# Substitutions in a minibinder against a Nocardia DUF4326 protein

The starting design is a helical minibinder of 75 residues, set against a DUF4326 domain-containing protein from Nocardia, possibly just one domain of it. All structures and binding effects here are inferred by computation, not observed.

Target: MPKRVQLTHDQSWNADDRTVIVAEPSRWANPFRAGAHPGATRAAVTDQFRDWLIYSDDAKAAATRAALPELRGMDLACWCAPGSPCHGDVLLALANDENEDRAAG

Starting design: SSREIFLMFYMFMQGYAYQVADEDEAAAMRANKALDEFSALYDASEKLSDAEFEKAFEKIYEKYRDEHELFLKNN

A model of the two together, with the target as the first chain:
Amino acid sequence: MPKRVQLTHDQSWNADDRTVIVAEPSRWANPFRAGAHPGATRAAVTDQFRDWLIYSDDAKAAATRAALPELRGMDLACWCAPGSPCHGDVLLALANDENEDRAAG
Amino acid sequence: SSREIFLMFYMFMQGYAYQVADEDEAAAMRANKALDEFSALYDASEKLSDAEFEKAFEKIYEKYRDEHELFLKNN
Repeated sequence: MPKRVQLTHDQSWNADDRTVIVAEPSRWANPFRAGAHPGATRAAVTDQFRDWLIYSDDAKAAATRAALPELRGMDLACWCAPGSPCHGDVLLALANDENEDRAAG
Repeated sequence: SSREIFLMFYMFMQGYAYQVADEDEAAAMRANKALDEFSALYDASEKLSDAEFEKAFEKIYEKYRDEHELFLKNN
């Protein structure tokens, strides 16, 4: 089962073939950085990412959305602690959504 | 190499900013300012010689020494 993985300093730039880094500078990075502004909590920026990725007409959001099949079956690596809200969880859910497979079929 | 050290520092700063975001707003905002500069250097890096990159990274390092000391302590 694909899962979210926390990057460690020993592994930060050395992901294997089944692991995709979703932190900057990856194309999968959250454009809404935690702590960038007052009120930009970890949960808030994760929710912003979800809404942006699903609903935004922004060209980058559309491109990211179209590329989601590339992440199907892959573990996703970021700095986020296990259990903490993370945009990697959004990507993991959307890339591996079984309802999307039925709808596409 | 300085390019590899830069990438490790850049990735460390992301984790640090994320970790402190809910607890220390000022530290998180400063780390995010550093991340803006790291992102800009990363975007420019393929057009820079090694010497030019080293000089640009040195400027970032001097500006964000406190954060770099945290990076070294945790590595």

The binder rests mostly on target loops. Its first helix runs past target H9, W13, E24 and W79 to R42, while its second meets target P25 and the stretch from R33 to P38. Each design is made from, and compared with, the best so far, called the reference.

## 1. E25→R

Binder E25, on the second helix, lies against target P38. What does reversing its charge do?

Prediction: The score is essentially unchanged, and the reference stays. Arginine also rests on P38, an uncharged neighbor that probably has little preference between them.

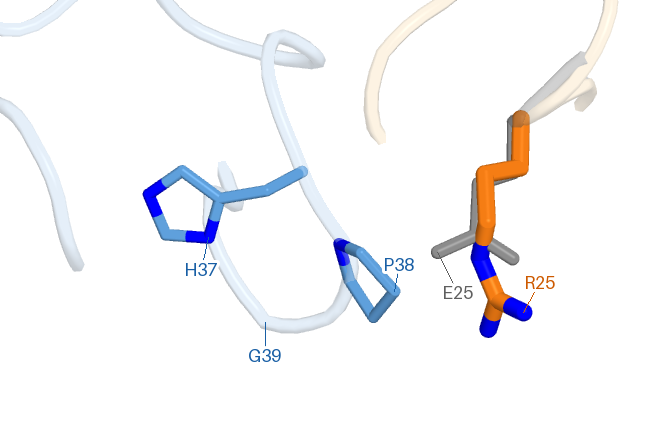
E25→R beside target H37, P38 and G39, with the old side chain gray, the new one orange and target residues blue. Each close-up shows one of several predicted models, with close polar atoms joined by dashes; the text goes by what most predictions agree on, which may be fewer bonds.

## 2. Q14→R/N32→D

Binder Q14 touches target W79 and hydrogen-bonds to the E24 backbone. Binder N32 bonds to target R33 and the A34 and G35 backbone. How do charges fare in place of these amides?

Prediction: This is a far poorer predicted binder, with no reliable placement on the target. Aspartate cannot donate hydrogen bonds as asparagine does, and arginine may be too bulky, but either could be responsible.

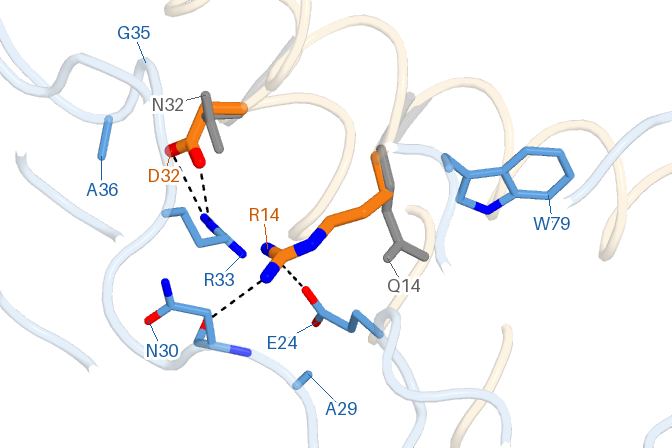
Q14→R/N32→D near target E24, R33, G35 and W79.

## 3. M11→G/Q14→E/Y18→M/D36→W

Binder M11, Q14 and Y18 cover target S12, E24, W79, R42 and C80, while binder D36 forms a salt bridge with target R33. What follows when all four change?

Prediction: The design is inferior by the score. Glycine gives up the packing at 11, the new glutamate sits near negatively charged target E24, methionine loses the bond to the target P85 backbone, and tryptophan only grazes R33. Each is a plausible cost.

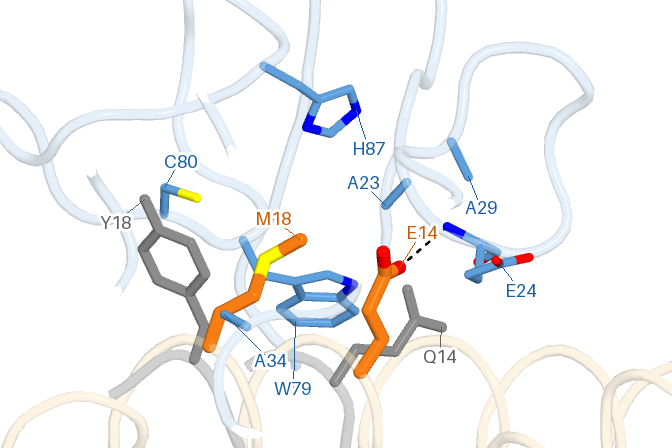
Y18→M and Q14→E near target A23, E24, W79 and C80.

## 4. F12→L/Q14→N/G15→D/Y42→D

Binder F12 rests on target H9, Q14 on E24 and W79, and Y42 on P25, while G15 skims W79. How does the interface respond to this set?

Prediction: The substitutions are predicted to destabilize the complex. Binder D15 reaches target W79, but L12 and N14 make only faint contact and D42 leaves P25. The shorter side chains probably cover too little surface.

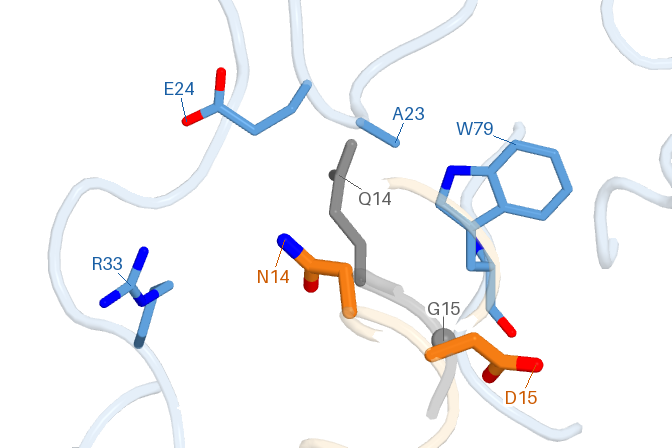
Q14→N and G15→D near target E24, R33 and W79.

## 5. M11→L

Binder M11, on the first helix, lies against target S12 and W79. What difference does a branched side chain make?

Prediction: Leucine is predicted to stabilize the complex, and this design becomes the reference. It still contacts target W79 and adds a hydrogen bond to it from the binder backbone. Glycine made that bond too, so leucine's advantage may be in combining it with compact nonpolar packing.

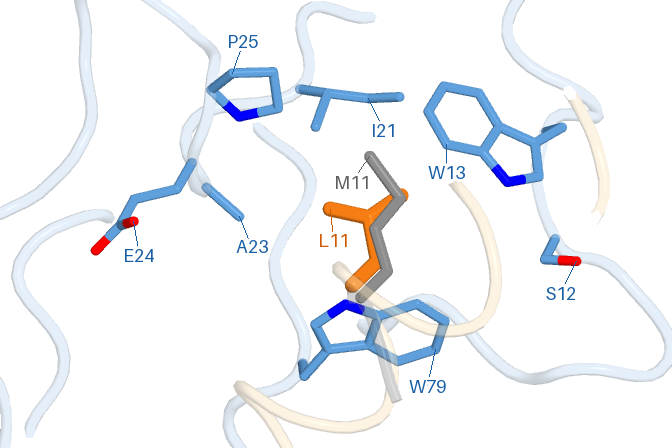
M11→L among target S12, W13, I21 and W79.

## 6. Y18→F/A21→V/D22→E/Y42→E

Binder Y18 bonds to the target P85 backbone, A21 touches A34, and Y42 touches P25. Binder D22 holds target R42 by a salt bridge and a bond to its backbone. What do three conservative changes and a new acid bring?

Prediction: By the score, the design is far inferior. Phenylalanine lacks the hydroxyl for the P85 bond, binder E22 keeps the salt bridge but loses the bond to the backbone, and binder E42 scarcely reaches P25. Valine still meets A34. Several losses may be adding up.

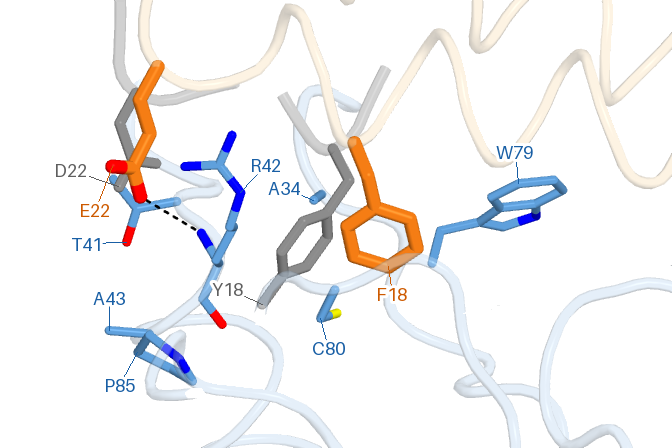
Y18→F and D22→E near target T41, R42, C80 and P85.

## 7. Y18→M

Binder Y18 sits against target A34, R42 and C80 and bonds to the P85 backbone. What does methionine do here on its own?

Prediction: It gives a poorer predicted binder, so the reference stays. Methionine touches target R42, W79 and C80 but gives up A34 and P85. In this setting, its flexible chain apparently does not replace the ring and hydroxyl.

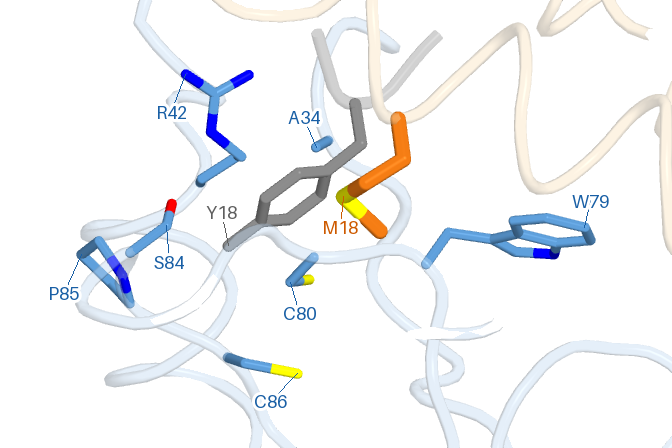
Y18→M near target A34, R42, W79, C80 and P85.

## 8. Q14→S/Y18→M

Binder Q14 lies on target E24 and bonds to its backbone, one helical turn from Y18 and its contacts with target A34, R42, C80 and P85. What if both change together?

Prediction: The pair gives a better predicted binder and becomes the reference. Serine keeps the E24 bond and adds one to target W79, while binder L11 now reaches target I21 and P25. Only serine separates this from design 7, so it earns the credit when methionine is at 18. Its small size may let the helix settle closer.

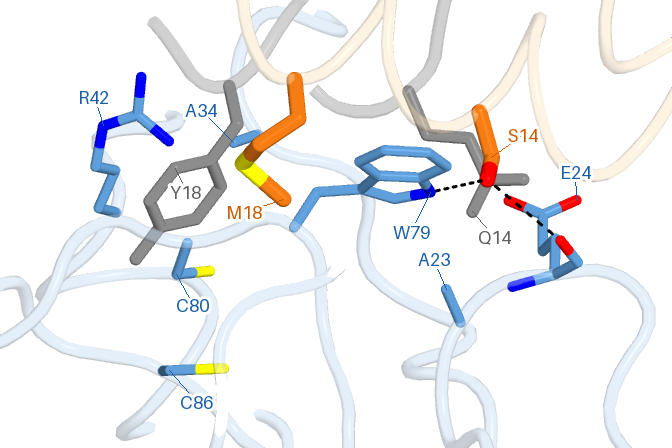
Q14→S/Y18→M near target E24, R42, W79 and C80.

## 9. Y10→Q/A21→I

Binder Y10 hydrogen-bonds to target E24 and covers E24 and P25, while binder A21 touches target A34. What comes of shrinking one and enlarging the other?

Prediction: The complex is predicted to be less stable. Glutamine retains only P25. Isoleucine adds target G35, but binder A28 loses its own contact there. Either the missing tyrosine bond or crowding at 21 could explain this.

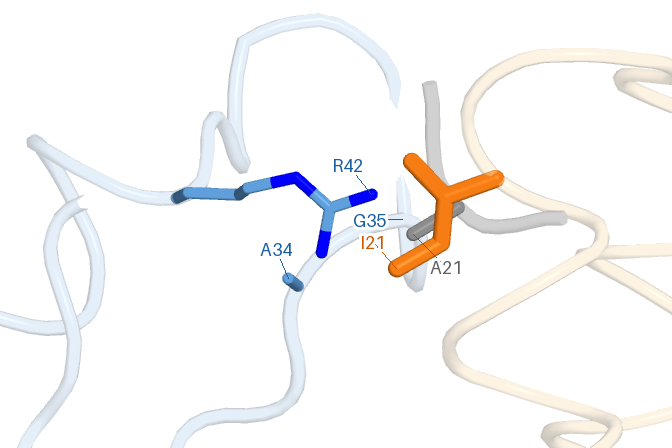
A21→I beside target A34, G35 and R42.

## 10. M29→L

Binder M29, on the second helix, only grazes target G35 in the reference. Does leucine change anything?

Prediction: The design is about level by the score and is not kept. Leucine brushes target G35 and A36, probably too lightly to matter.

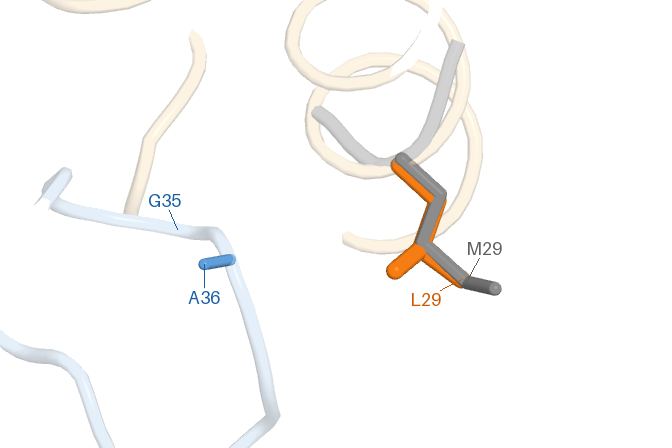
M29→L beside target G35 and A36.

## 11. A21→M/L35→M/F71→V/L72→Y

Binder A21 meets target A34, and L35 meets R33. On the third helix, binder F71 and L72 rest on target W79 and H9, respectively. How does this reshaping fare?

Prediction: It is predicted to destabilize the complex. Both methionines reach additional target residues, but V71 and Y72 have no lasting contact. Losing the third helix's support may outweigh the additions, or position 21 may be crowded.

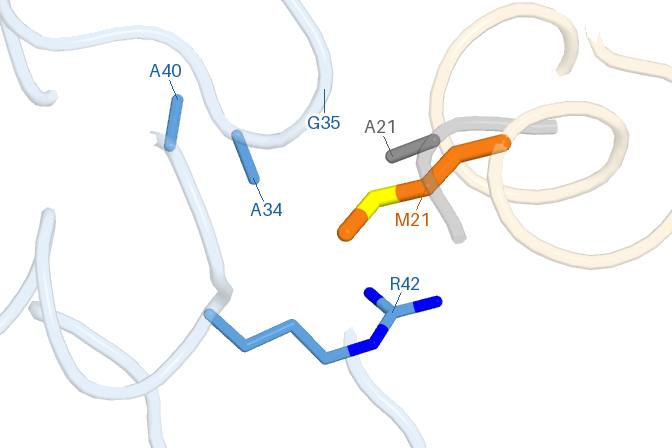
A21→M near target A34, G35, A40 and R42.

## 12. A56→K

Binder A56, on the third helix, makes no lasting contact with the target. What does a positive charge do there?

Prediction: The score hardly moves, and the reference stays. Lysine also remains clear of the target, which likely explains the indifference.

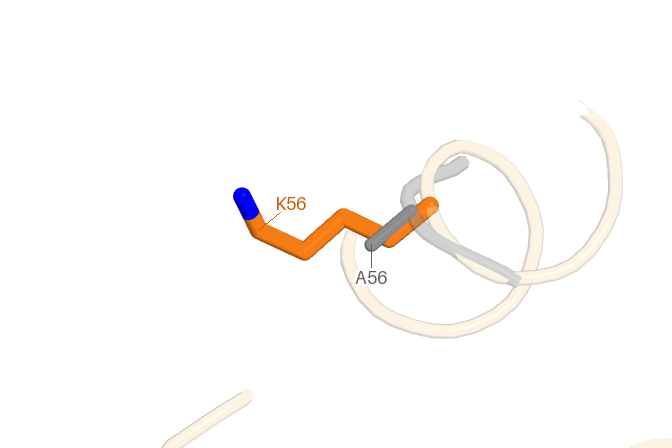
A56→K, with no target residue near enough to be drawn.

## 13. S14→Q/M18→Q

Binder S14 bonds to target E24 and W79, and M18 lies against R42, W79 and C80. How do two glutamines compare?

Prediction: They make a much poorer predicted binder. Position 14 loses its W79 bond, and position 18 stops packing against R42 and C80. Designs 7 and 8 already favor serine at 14, and a polar amide at 18 may add to the cost.

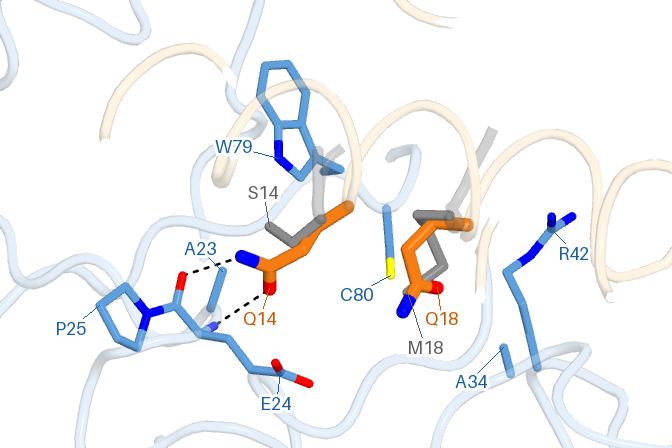
S14→Q/M18→Q near target E24, R42, W79 and C80.

## 14. Y10→R/S14→W/G15→V/Q19→Y

Binder Y10 and S14 both bond to target E24, and S14 also to W79. Binder G15 and Q19 lightly touch target W79 and R42, respectively. What happens with bulkier or charged replacements?

Prediction: The set is predicted to destabilize the complex greatly. The binder shifts, and although W14, V15 and Y19 find contacts, R10 finds none that last. Binder L11 loses target I21, P25 and its W79 bond, suggesting that added bulk displaces the helix.

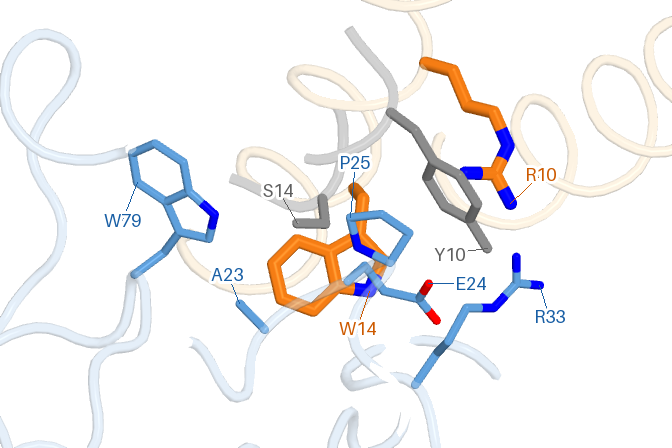
S14→W and Y10→R near target E24, P25, R33 and W79.

## 15. S14→D

Binder S14 hydrogen-bonds to target W79 and the E24 backbone. How does a short acid compare with the hydroxyl?

Prediction: Aspartate is inferior by the score. It keeps the E24 bond but loses the W79 bond, and binder L11 parts from target I21 and P25. Extra size and a negative charge beside E24 may both contribute.

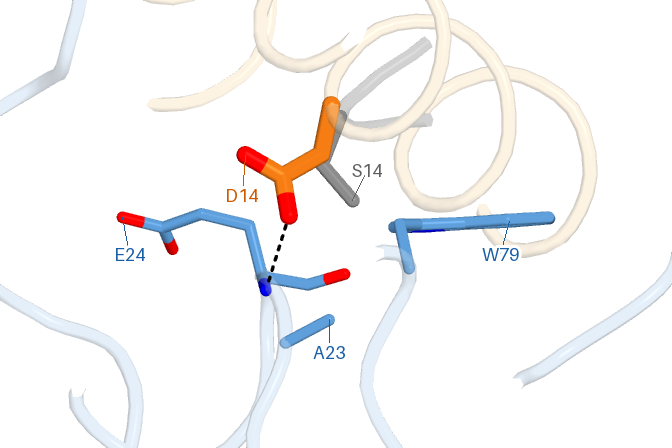
S14→D beside target A23, E24 and W79.

## 16. S39→N/Y42→F

On the second helix, binder S39 skims target R33 and Y42 rests on P25. What follows from replacing both?

Prediction: Predicted binding is about the same, and neither is kept. Asparagine drifts from R33, while phenylalanine still covers P25. The ring at 42 seems to suffice without its hydroxyl.

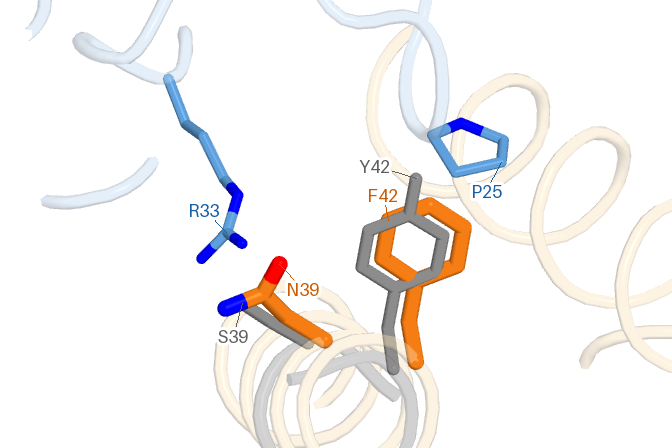
S39→N/Y42→F near target P25 and R33.

## 17. F12→H/M29→L/F38→L/L70→V

Binder F12 lies against target H9 and W79, M29 grazes G35, and F38 and L70 have no lasting target contact. What do these four substitutions do together?

Prediction: The design is superior by the score and becomes the reference. Histidine keeps both contacts and adds a hydrogen bond to the target H9 backbone, while binder L11 gains target W13. That bond is a plausible cause, and M29→L alone made little difference. Still, L38 and V70 could act indirectly without touching the target.

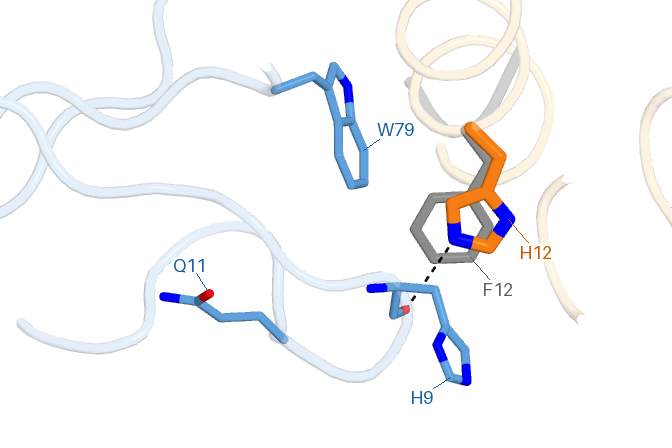
F12→H beside target H9, Q11 and W79.

## 18. L7→N/M8→Y/L35→D/N75→L

Binder L7 brushes target P25, M8 rests on W13, L35 lies on R33, and the terminal N75 bonds through its backbone to H9. How does this mix of polarity changes fare?

Prediction: The result is a far poorer predicted binder. Binder N7 and Y8 keep similar contacts, and L75 trades its bond for packing on target H9 and W79. Binder D35 stays on R33 but approaches target E24, and Y10 loses its E24 bond. Charge repulsion is a plausible, untested cause.

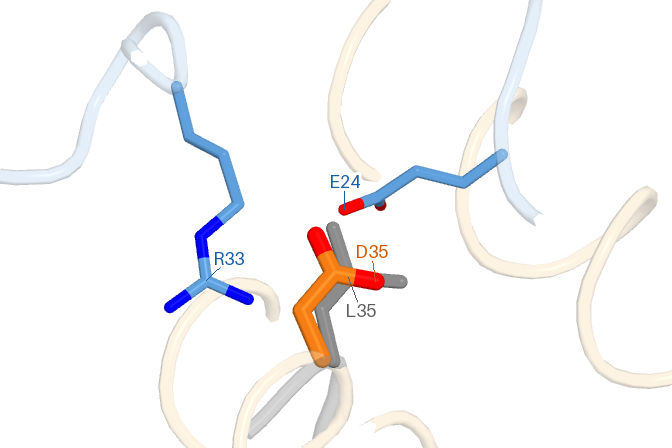
L35→D near target E24 and R33.

## What the predictions favor

Design 17 is the best overall, far superior to the start by the score and confidently placed in the model. It carries M11→L/F12→H/Q14→S/Y18→M/M29→L/F38→L/L70→V.

Final design: SSREIFLMFYLHMSGYAMQVADEDEAAALRANKALDELSALYDASEKLSDAEFEKAFEKIYEKYRDEHEVFLKNN

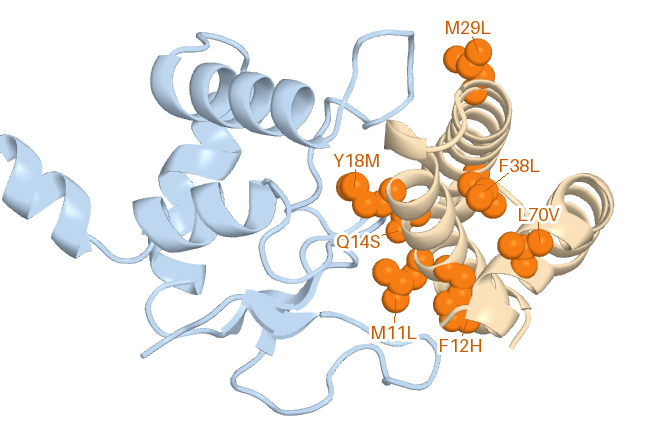
The final complex, with the target pale blue, the binder pale orange and side chains that differ from the start as orange spheres.

The predictions favor a first helix fitted closely around target W79 and E24. The clearest preferences are a compact nonpolar leucine at binder 11 and a small, neutral serine at 14. Methionine at 18 is favored only in combination with that serine. Histidine at 12, offering a ring and a bond to target H9, has support only as part of a group.

Other contacts persist in the best design, though none was tested alone. Binder Y10 bonds to target E24, D22 and D36 pair with target R42 and R33, and N32 bonds to the target A34 and G35 backbone. A small A21, a nonpolar L35, a ring at 42, and F71 and L72 complete the binder's packing. Binder positions 25, 29 and 56 tolerate the changes tried.

The predictions argue against acids near target E24, at binder 14 and possibly 35, and suggest avoiding bulk at 14 and 21 or stripping the rings from 10 and 42.